# Fitting a minibinder to a helical patch on a Flavonifractor ATPase

A tyrosine projects from a helix of the target, an ATPase from an unclassified Flavonifractor, offering both an aromatic face and a hydrogen-bonding hydroxyl. Our starting design is a 64-residue minibinder that lays three strands across this region.

Target (possibly one domain of the protein): MDNRYEYVKALCWDYWTQKSGELITISKEDVAREQTDGGPWPASYLESLAVYRAICERLVARDVVLFHCSALAYRQRGYLFAAPSGTGKSTHTRLWREVLGDAVRMINDDKPLLKVTSEGVTVYGTPFAGKEGLQENSSAPVAGIVLLHQAEANHIRRLSPREAYPMLLNQTYRPKDGAGLMKTLELVQRLSQLPVYSMGCTISREVVALAVQNLTGQELPS

Starting binder: MQFMVIKFPDGAVLHAHSDGREVELFQKPGESPEEFVERFKEELKKKGIEVTDEELEEILRQLQ

Modelled complex:
């Protein structure tokens, strides 16, 4: 495949216009490395993953990380839901949309970008979303992060930054080069200073009330 | 070797990277900085990552 694919450039255009300006080059070997056990996957999909990985490698120098989560906006604040076990984030944010309706706006369902500065964290939507295709070219200031796992009963607990750090790092893309890696660790340490929760979930609507109360301090609207 | 000391009120994390090899080590509850650095040195050895006495002294200083 050609390392300057027009399809992939078109896919990314609306999200990263003008500010980047840099040429990204993808080899056949880069595309081949994206193939995983869930496949075989279409070549165009593997191409898009290889491009996204190359972009994320460069963005870390600009205080931007890829964080594997489902991101939504609620009352102008961003909330991020990650599932270290690999399942449940889209289900949880779907429940938010079902319970809260138009008050919830999806930013990105799988692969948003986080801009991490000393002043705060902002989540940005990208063209790379989960299988439901829920993404927007929008942003919000991040007010909380929830690390989801399945449980027999709903519960939620605020994590200390030290507890949160390894779990957040596990959901963050790690650059290959050492300087990029060290920068990523610094940014994840800053992420750990946000309100971060561990949440055990059943597949039930009651989980939304518990999450909203802990994340916002507010009850669900009647 | 590139390394980073990440401090939290209740313990620290040590990272190292050398030529694609990584070590990540979490301080145990109650582990002194000296015990932690010694354990990190052993993990670096297992990965074949060379570390100098000067680097170990700097890590220990940052853990204080």

The tyrosine is Y165, with P161, R162 and P166 close by; a second helical stretch contributes G178, L181, M182, L185, E186 and Q189. Throughout, residues numbered 160 and above are the target's, and low numbers are the binder's. All structures and outcomes here are computational predictions, untested by experiment. Each mutant is built from, and compared with, the current lead, meaning the best design so far.

## Mutant 1: position 16

A to S at position 16, in strand 2, is predicted to be deleterious. Alanine has no steady target contact, and serine only grazes M182. F26 gains contact with Y165, but the contacts do not explain the setback.

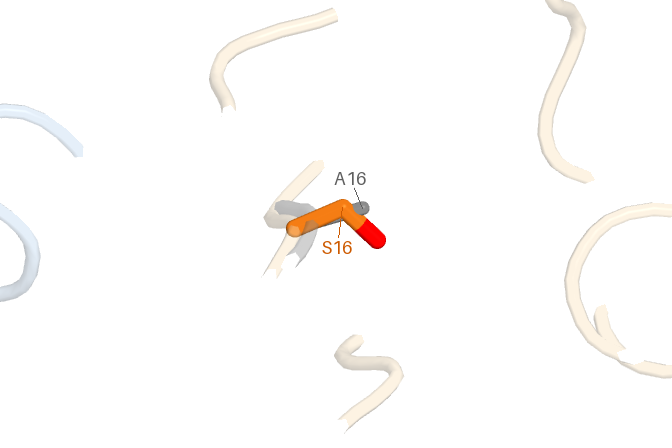
A to S at position 16, with no target residue near enough to draw; close-ups show old side chains in gray, new ones in orange and target residues in blue. Throughout, dashed lines are the polar contacts of just the one model drawn; some don't hold up in repeat predictions, and the text doesn't count them.

## Mutant 2: positions 11 and 15

G to E at position 11 with H to L at position 15 is predicted to be strongly deleterious. The complex can no longer be modelled reliably. G11 only brushes R162, whereas H15 hydrogen-bonds to Y165 and rests against L185. Leucine cannot make that bond, though losing glycine's backbone freedom could also matter.

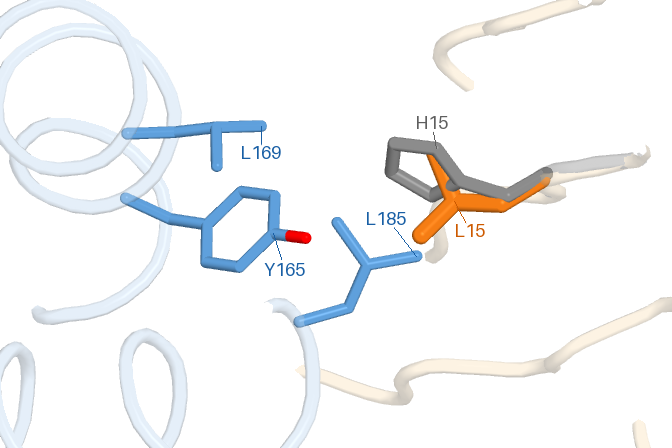
H to L at position 15, overlaid on the lead's pose beside Y165, L169 and L185.

## Mutant 3: positions 6 and 8

Combining I to K at position 6 and F to H at position 8 is predicted to be severely deleterious. No dependable placement emerges. In the lead, both strand 1 residues touch Y165 and Q189, and F8 also reaches P161 and R162. More polar side chains plausibly suit this ring-rich surface poorly.

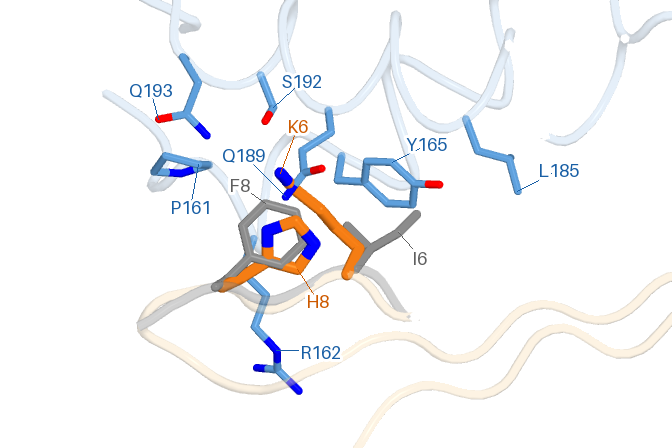
I to K at position 6 and F to H at position 8, overlaid on the lead's pose near P161, R162, Y165 and Q189.

## Mutant 4: positions 6 and 17

For I to F at position 6 with H to V at position 17, the prediction is strongly deleterious. F6 adds L185 to isoleucine's contacts, V17 keeps L181 but trades G178 for M182, and G11's backbone bonds to R162. Strand 1, however, loses Q2's contact with G178, M4's with L185 and K7's backbone hydrogen bond to Q189, suggesting that it sits differently.

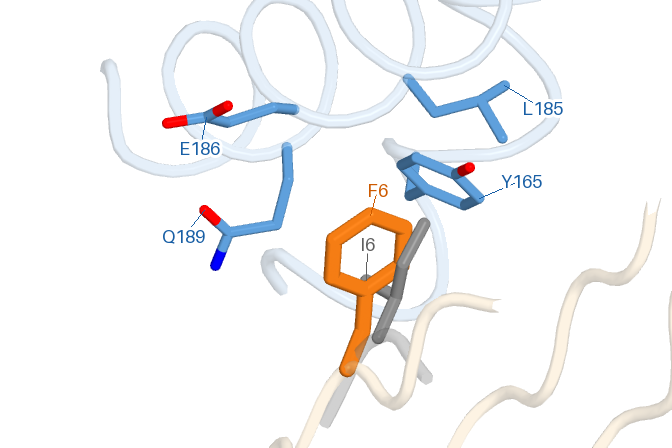
I to F at position 6, with Y165, L185, E186 and Q189.

## Mutant 5: positions 8 and 10

F to Y at position 8 plus D to E at position 10 is predicted to be highly deleterious. The binder's placement becomes uncertain. Both original residues lie against R162, and the changes add just a hydroxyl and a methylene. Space may be tight here, but the pair cannot tell us which addition matters.

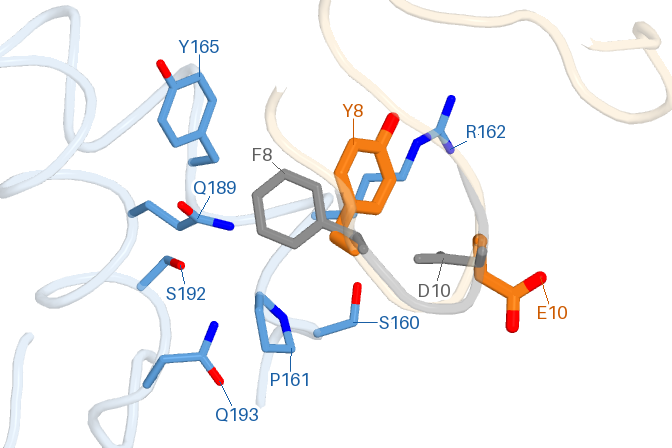
F to Y at position 8 and D to E at position 10, overlaid on the lead's pose near P161, R162 and Y165.

## Mutant 6: position 4

M to N at position 4 is predicted to be neutral. Methionine's nonpolar contacts with M182 and L185 give way to hydrogen bonds with E186 and the M182 backbone, apparently an even trade. The starting design remains the current lead.

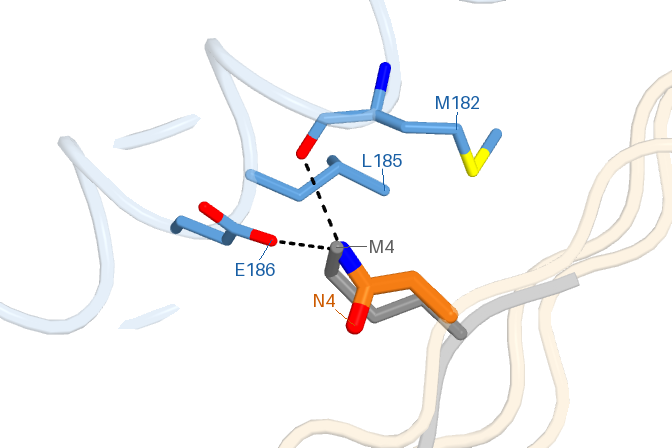
M to N at position 4, with M182, L185 and E186.

## Mutant 7: positions 17 and 26

Together, H to W at position 17 and F to W at position 26 are predicted to be beneficial. W17 keeps G178 and L181 and adds D177, while W26, in strand 3, extends from P166 to R162 and Y165. Q2 gains a hydrogen bond to the A179 backbone, although F8 loses Q189. The larger rings probably cover more surface, but neither can be credited alone. This mutant becomes the current lead.

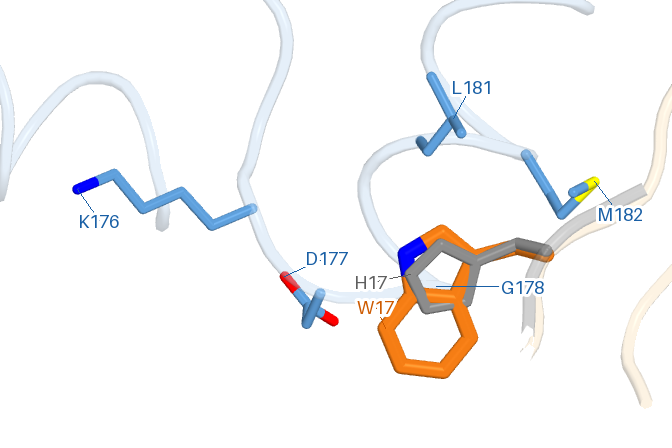
H to W at position 17, with K176, D177, G178, L181 and M182.

## Mutant 8: positions 8 and 22

F to L at position 8 with E to K at position 22 is predicted to be strongly deleterious. No reliable complex is found. Leucine removes the ring lying against P161, R162 and Y165, and lysine puts a positive charge where E22 forms a salt bridge with R174. Either could be responsible.

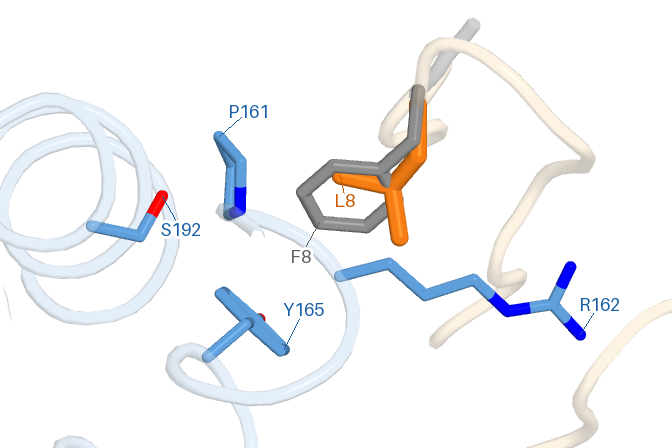
F to L at position 8, overlaid on the lead's pose beside P161, R162, Y165 and S192.

## Mutant 9: positions 6 and 8

The pairing of I to N at position 6 and F to I at position 8 is predicted to be severely deleterious. The docking is left unresolved. I6 normally touches Y165, L185 and Q189; making it polar while shrinking its neighbour likely weakens the nonpolar cover over Y165.

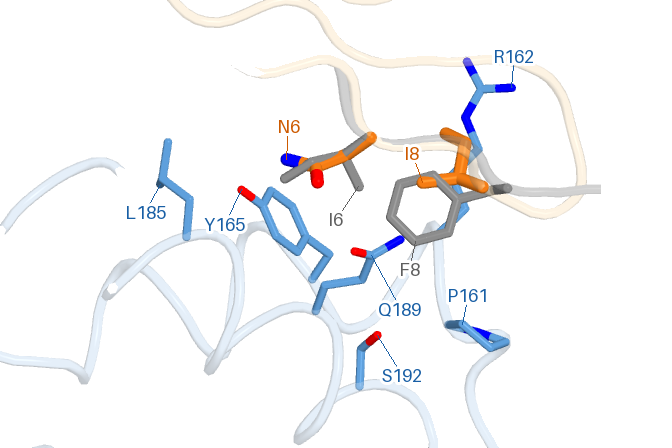
I to N at position 6 and F to I at position 8, overlaid on the lead's pose near Y165, L185 and Q189.

## Mutant 10: position 15

H to Y at position 15 is predicted to be strongly deleterious. The model cannot place the binder with confidence. H15 touches Y165 and L185 and hydrogen-bonds to the former, an arrangement the longer tyrosine may be unable to reproduce in this particular background.

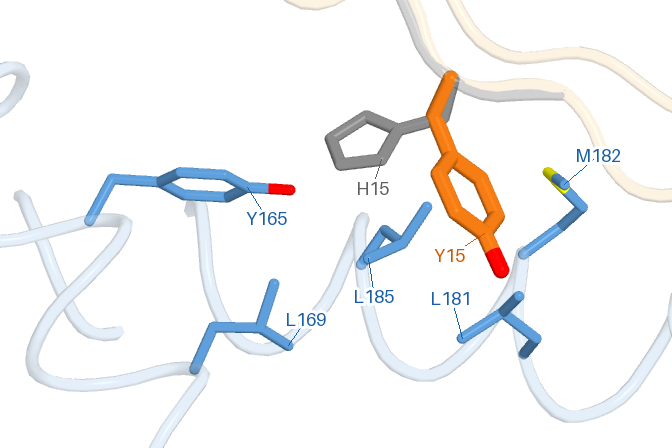
H to Y at position 15, overlaid on the lead's pose near Y165, L169 and L185.

## Mutant 11: position 22

E to F at position 22, in strand 3, is predicted to be beneficial. The salt bridge to R174 disappears, but the ring keeps L181 and reaches L185. I6 loses L185, and H15 lies less closely against Y165. Covering two leucines seems worth more than an ion pair that must compete with water. F22 joins the current lead.

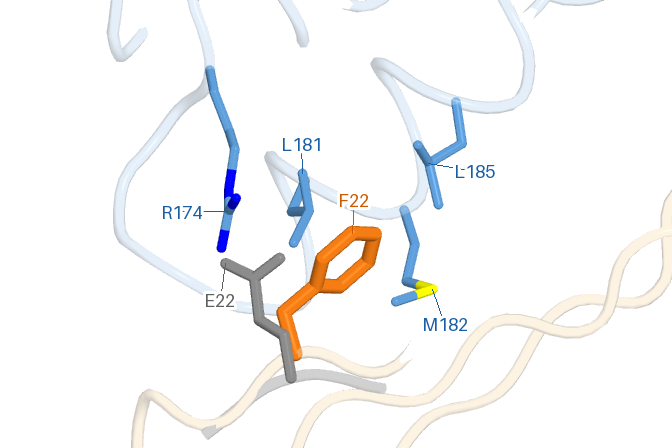
E to F at position 22, with R174, L181, M182 and L185.

## Mutant 12: position 2

The predicted effect of Q to L at position 2 is neutral. Leucine retains G178 and M182 but cannot hydrogen-bond to the A179 backbone, and W17 loses D177 and L181. These losses appear affordable, and Q2 stays.

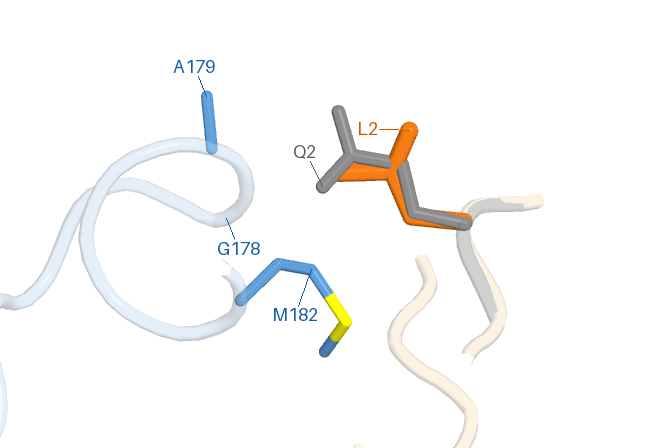
Q to L at position 2, with G178, A179 and M182.

## Mutant 13: positions 4 and 15

M to K at position 4 with H to Y at position 15 is predicted to be beneficial. Lysine's long chain preserves the contacts with M182 and L185, while its charged tip forms a salt bridge with E186. Y15 lies against Y165 and L185 without histidine's hydrogen bond. I6 regains L185 and K7 bonds to Q189, as F22 loses L185.

The same tyrosine was strongly deleterious in mutant 10, so context matters: K4, F22 or both may accommodate it. Both mutations enter the current lead.

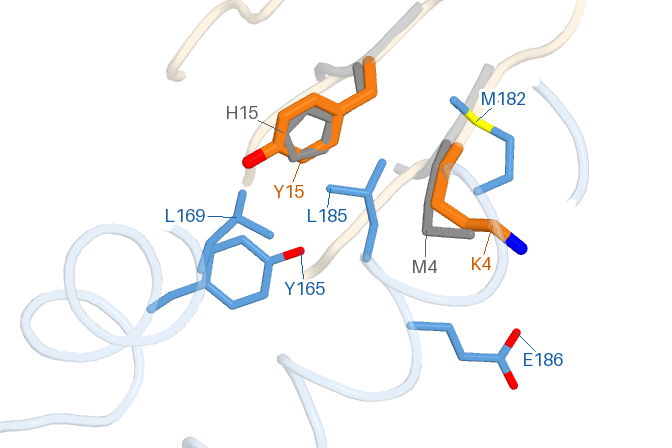
M to K at position 4 and H to Y at position 15, with Y165, M182, L185 and E186.

## Mutant 14: positions 6 and 8

I to L at position 6 alongside F to V at position 8 is predicted to be highly deleterious. No trustworthy pose results. Both replacements are nonpolar, so hydrophobicity alone seems insufficient around Y165; isoleucine's branching or phenylalanine's broad ring may be needed.

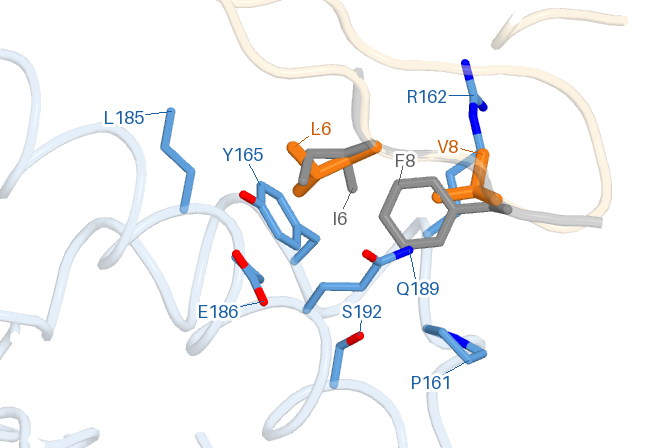
I to L at position 6 and F to V at position 8, overlaid on the lead's pose near P161, Y165, L185 and Q189.

## Mutant 15: positions 2 and 16

Q to H at position 2 with A to L at position 16 is predicted to be neutral. H2 touches G178, A179 and M182 without glutamine's hydrogen bond, and L16, like alanine, makes no lasting target contact. F22 recovers L185, but the current lead stands.

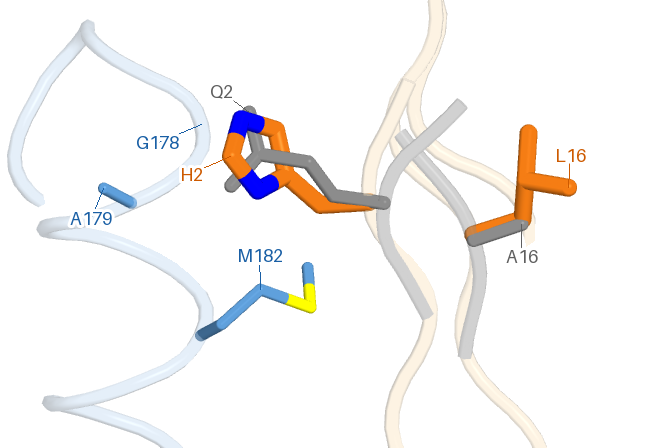
Q to H at position 2 and A to L at position 16, with G178, A179 and M182.

## Mutant 16: positions 7 and 10

For K to P at position 7 with D to E at position 10, the prediction is neutral. The backbone hydrogen bond to Q189 survives, presumably through the carbonyl, since proline has no amide hydrogen. In the loop, E10 keeps R162 and adds a hydrogen bond to S160. Its tolerance here casts suspicion on Y8 in mutant 5, although the backgrounds differ. Neither mutation is kept.

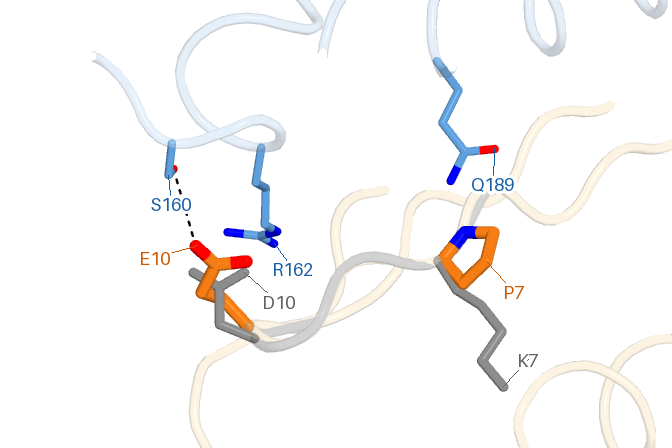
K to P at position 7 and D to E at position 10, with S160, R162 and Q189.

## Mutant 17: positions 15 and 27

Y to V at position 15 plus Q to D at position 27 is predicted to be severely deleterious. The binder finds no well-defined seat. Q27 only skims R162, whereas Y15 spans Y165 and L185, making the lost ring the likelier, though unproven, cause.

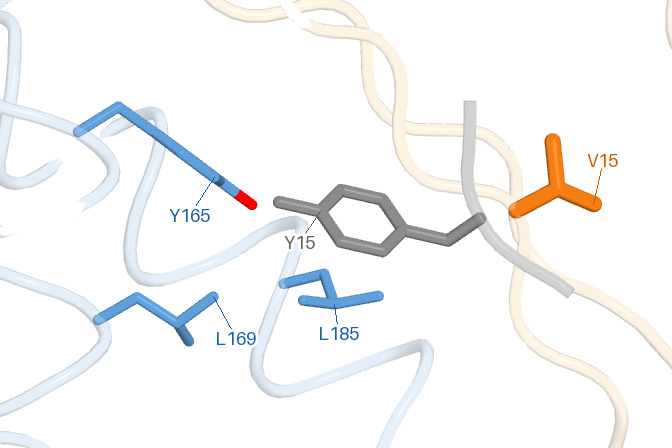
Y to V at position 15, overlaid on the lead's pose beside Y165, L169 and L185.

## Mutant 18: position 17

W to I at position 17 is predicted to be deleterious. Like valine in mutant 4, isoleucine keeps L181 but exchanges G178 for M182. Q2 also loses its bond to A179, while D10's backbone gains one to R162. A flat ring probably fits better over the helix surface that glycine leaves open.

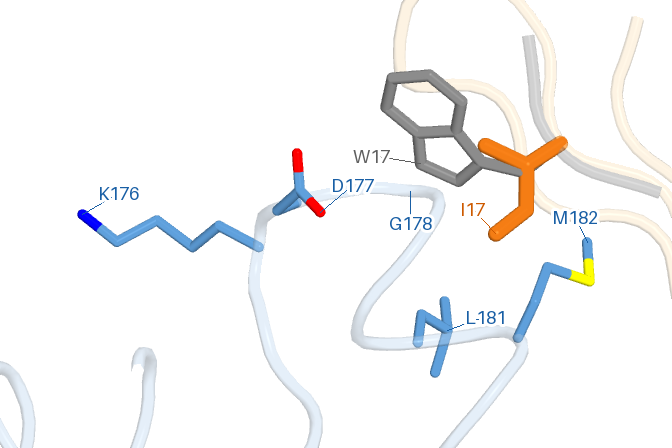
W to I at position 17, with K176, D177, G178, L181 and M182.

## What this target wants

The best design is mutant 13, which carries K4, Y15, W17, F22 and W26. It is predicted to be far better than the start, with a confidently modelled interface.

Final binder: MQFKVIKFPDGAVLYAWSDGRFVELWQKPGESPEEFVERFKEELKKKGIEVTDEELEEILRQLQ

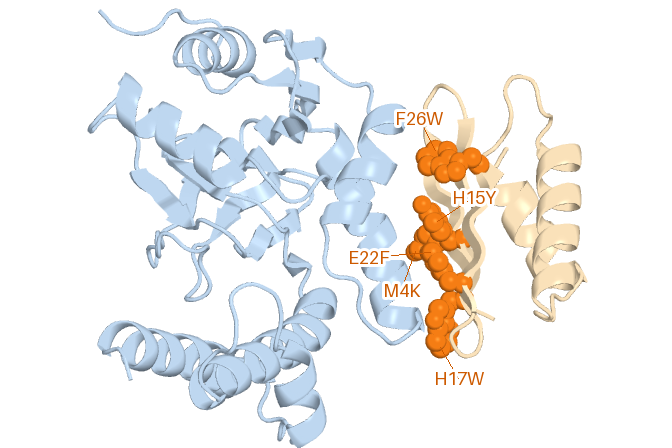
The final complex, with the target in pale blue, the binder in pale orange and side chains that differ from the start as orange spheres.

The predictions favor a broad, largely aromatic face. Around the target's Y165, keep the binder's I6 and F8: every mutant altering either fares far worse, though neither is ever changed alone. Position 15 appears to need a ring between Y165 and L185, with tyrosine suitable only in some backgrounds. Tryptophans at 17 and 26, introduced together, cover G178 and L181 on one side and R162, Y165 and P166 on the other.

At position 22, phenylalanine against L181 is favored over a salt bridge to R174. At position 4, lysine offers both nonpolar contact and a partner for E186. Positions 2, 7 and 10 tolerate the changes tried in mutants 12, 15 and 16, without gain. The predictions argue against serine at 16, against polar or reshaped side chains at 6 and 8, and against replacing the rings at 15 and 17 with aliphatic residues.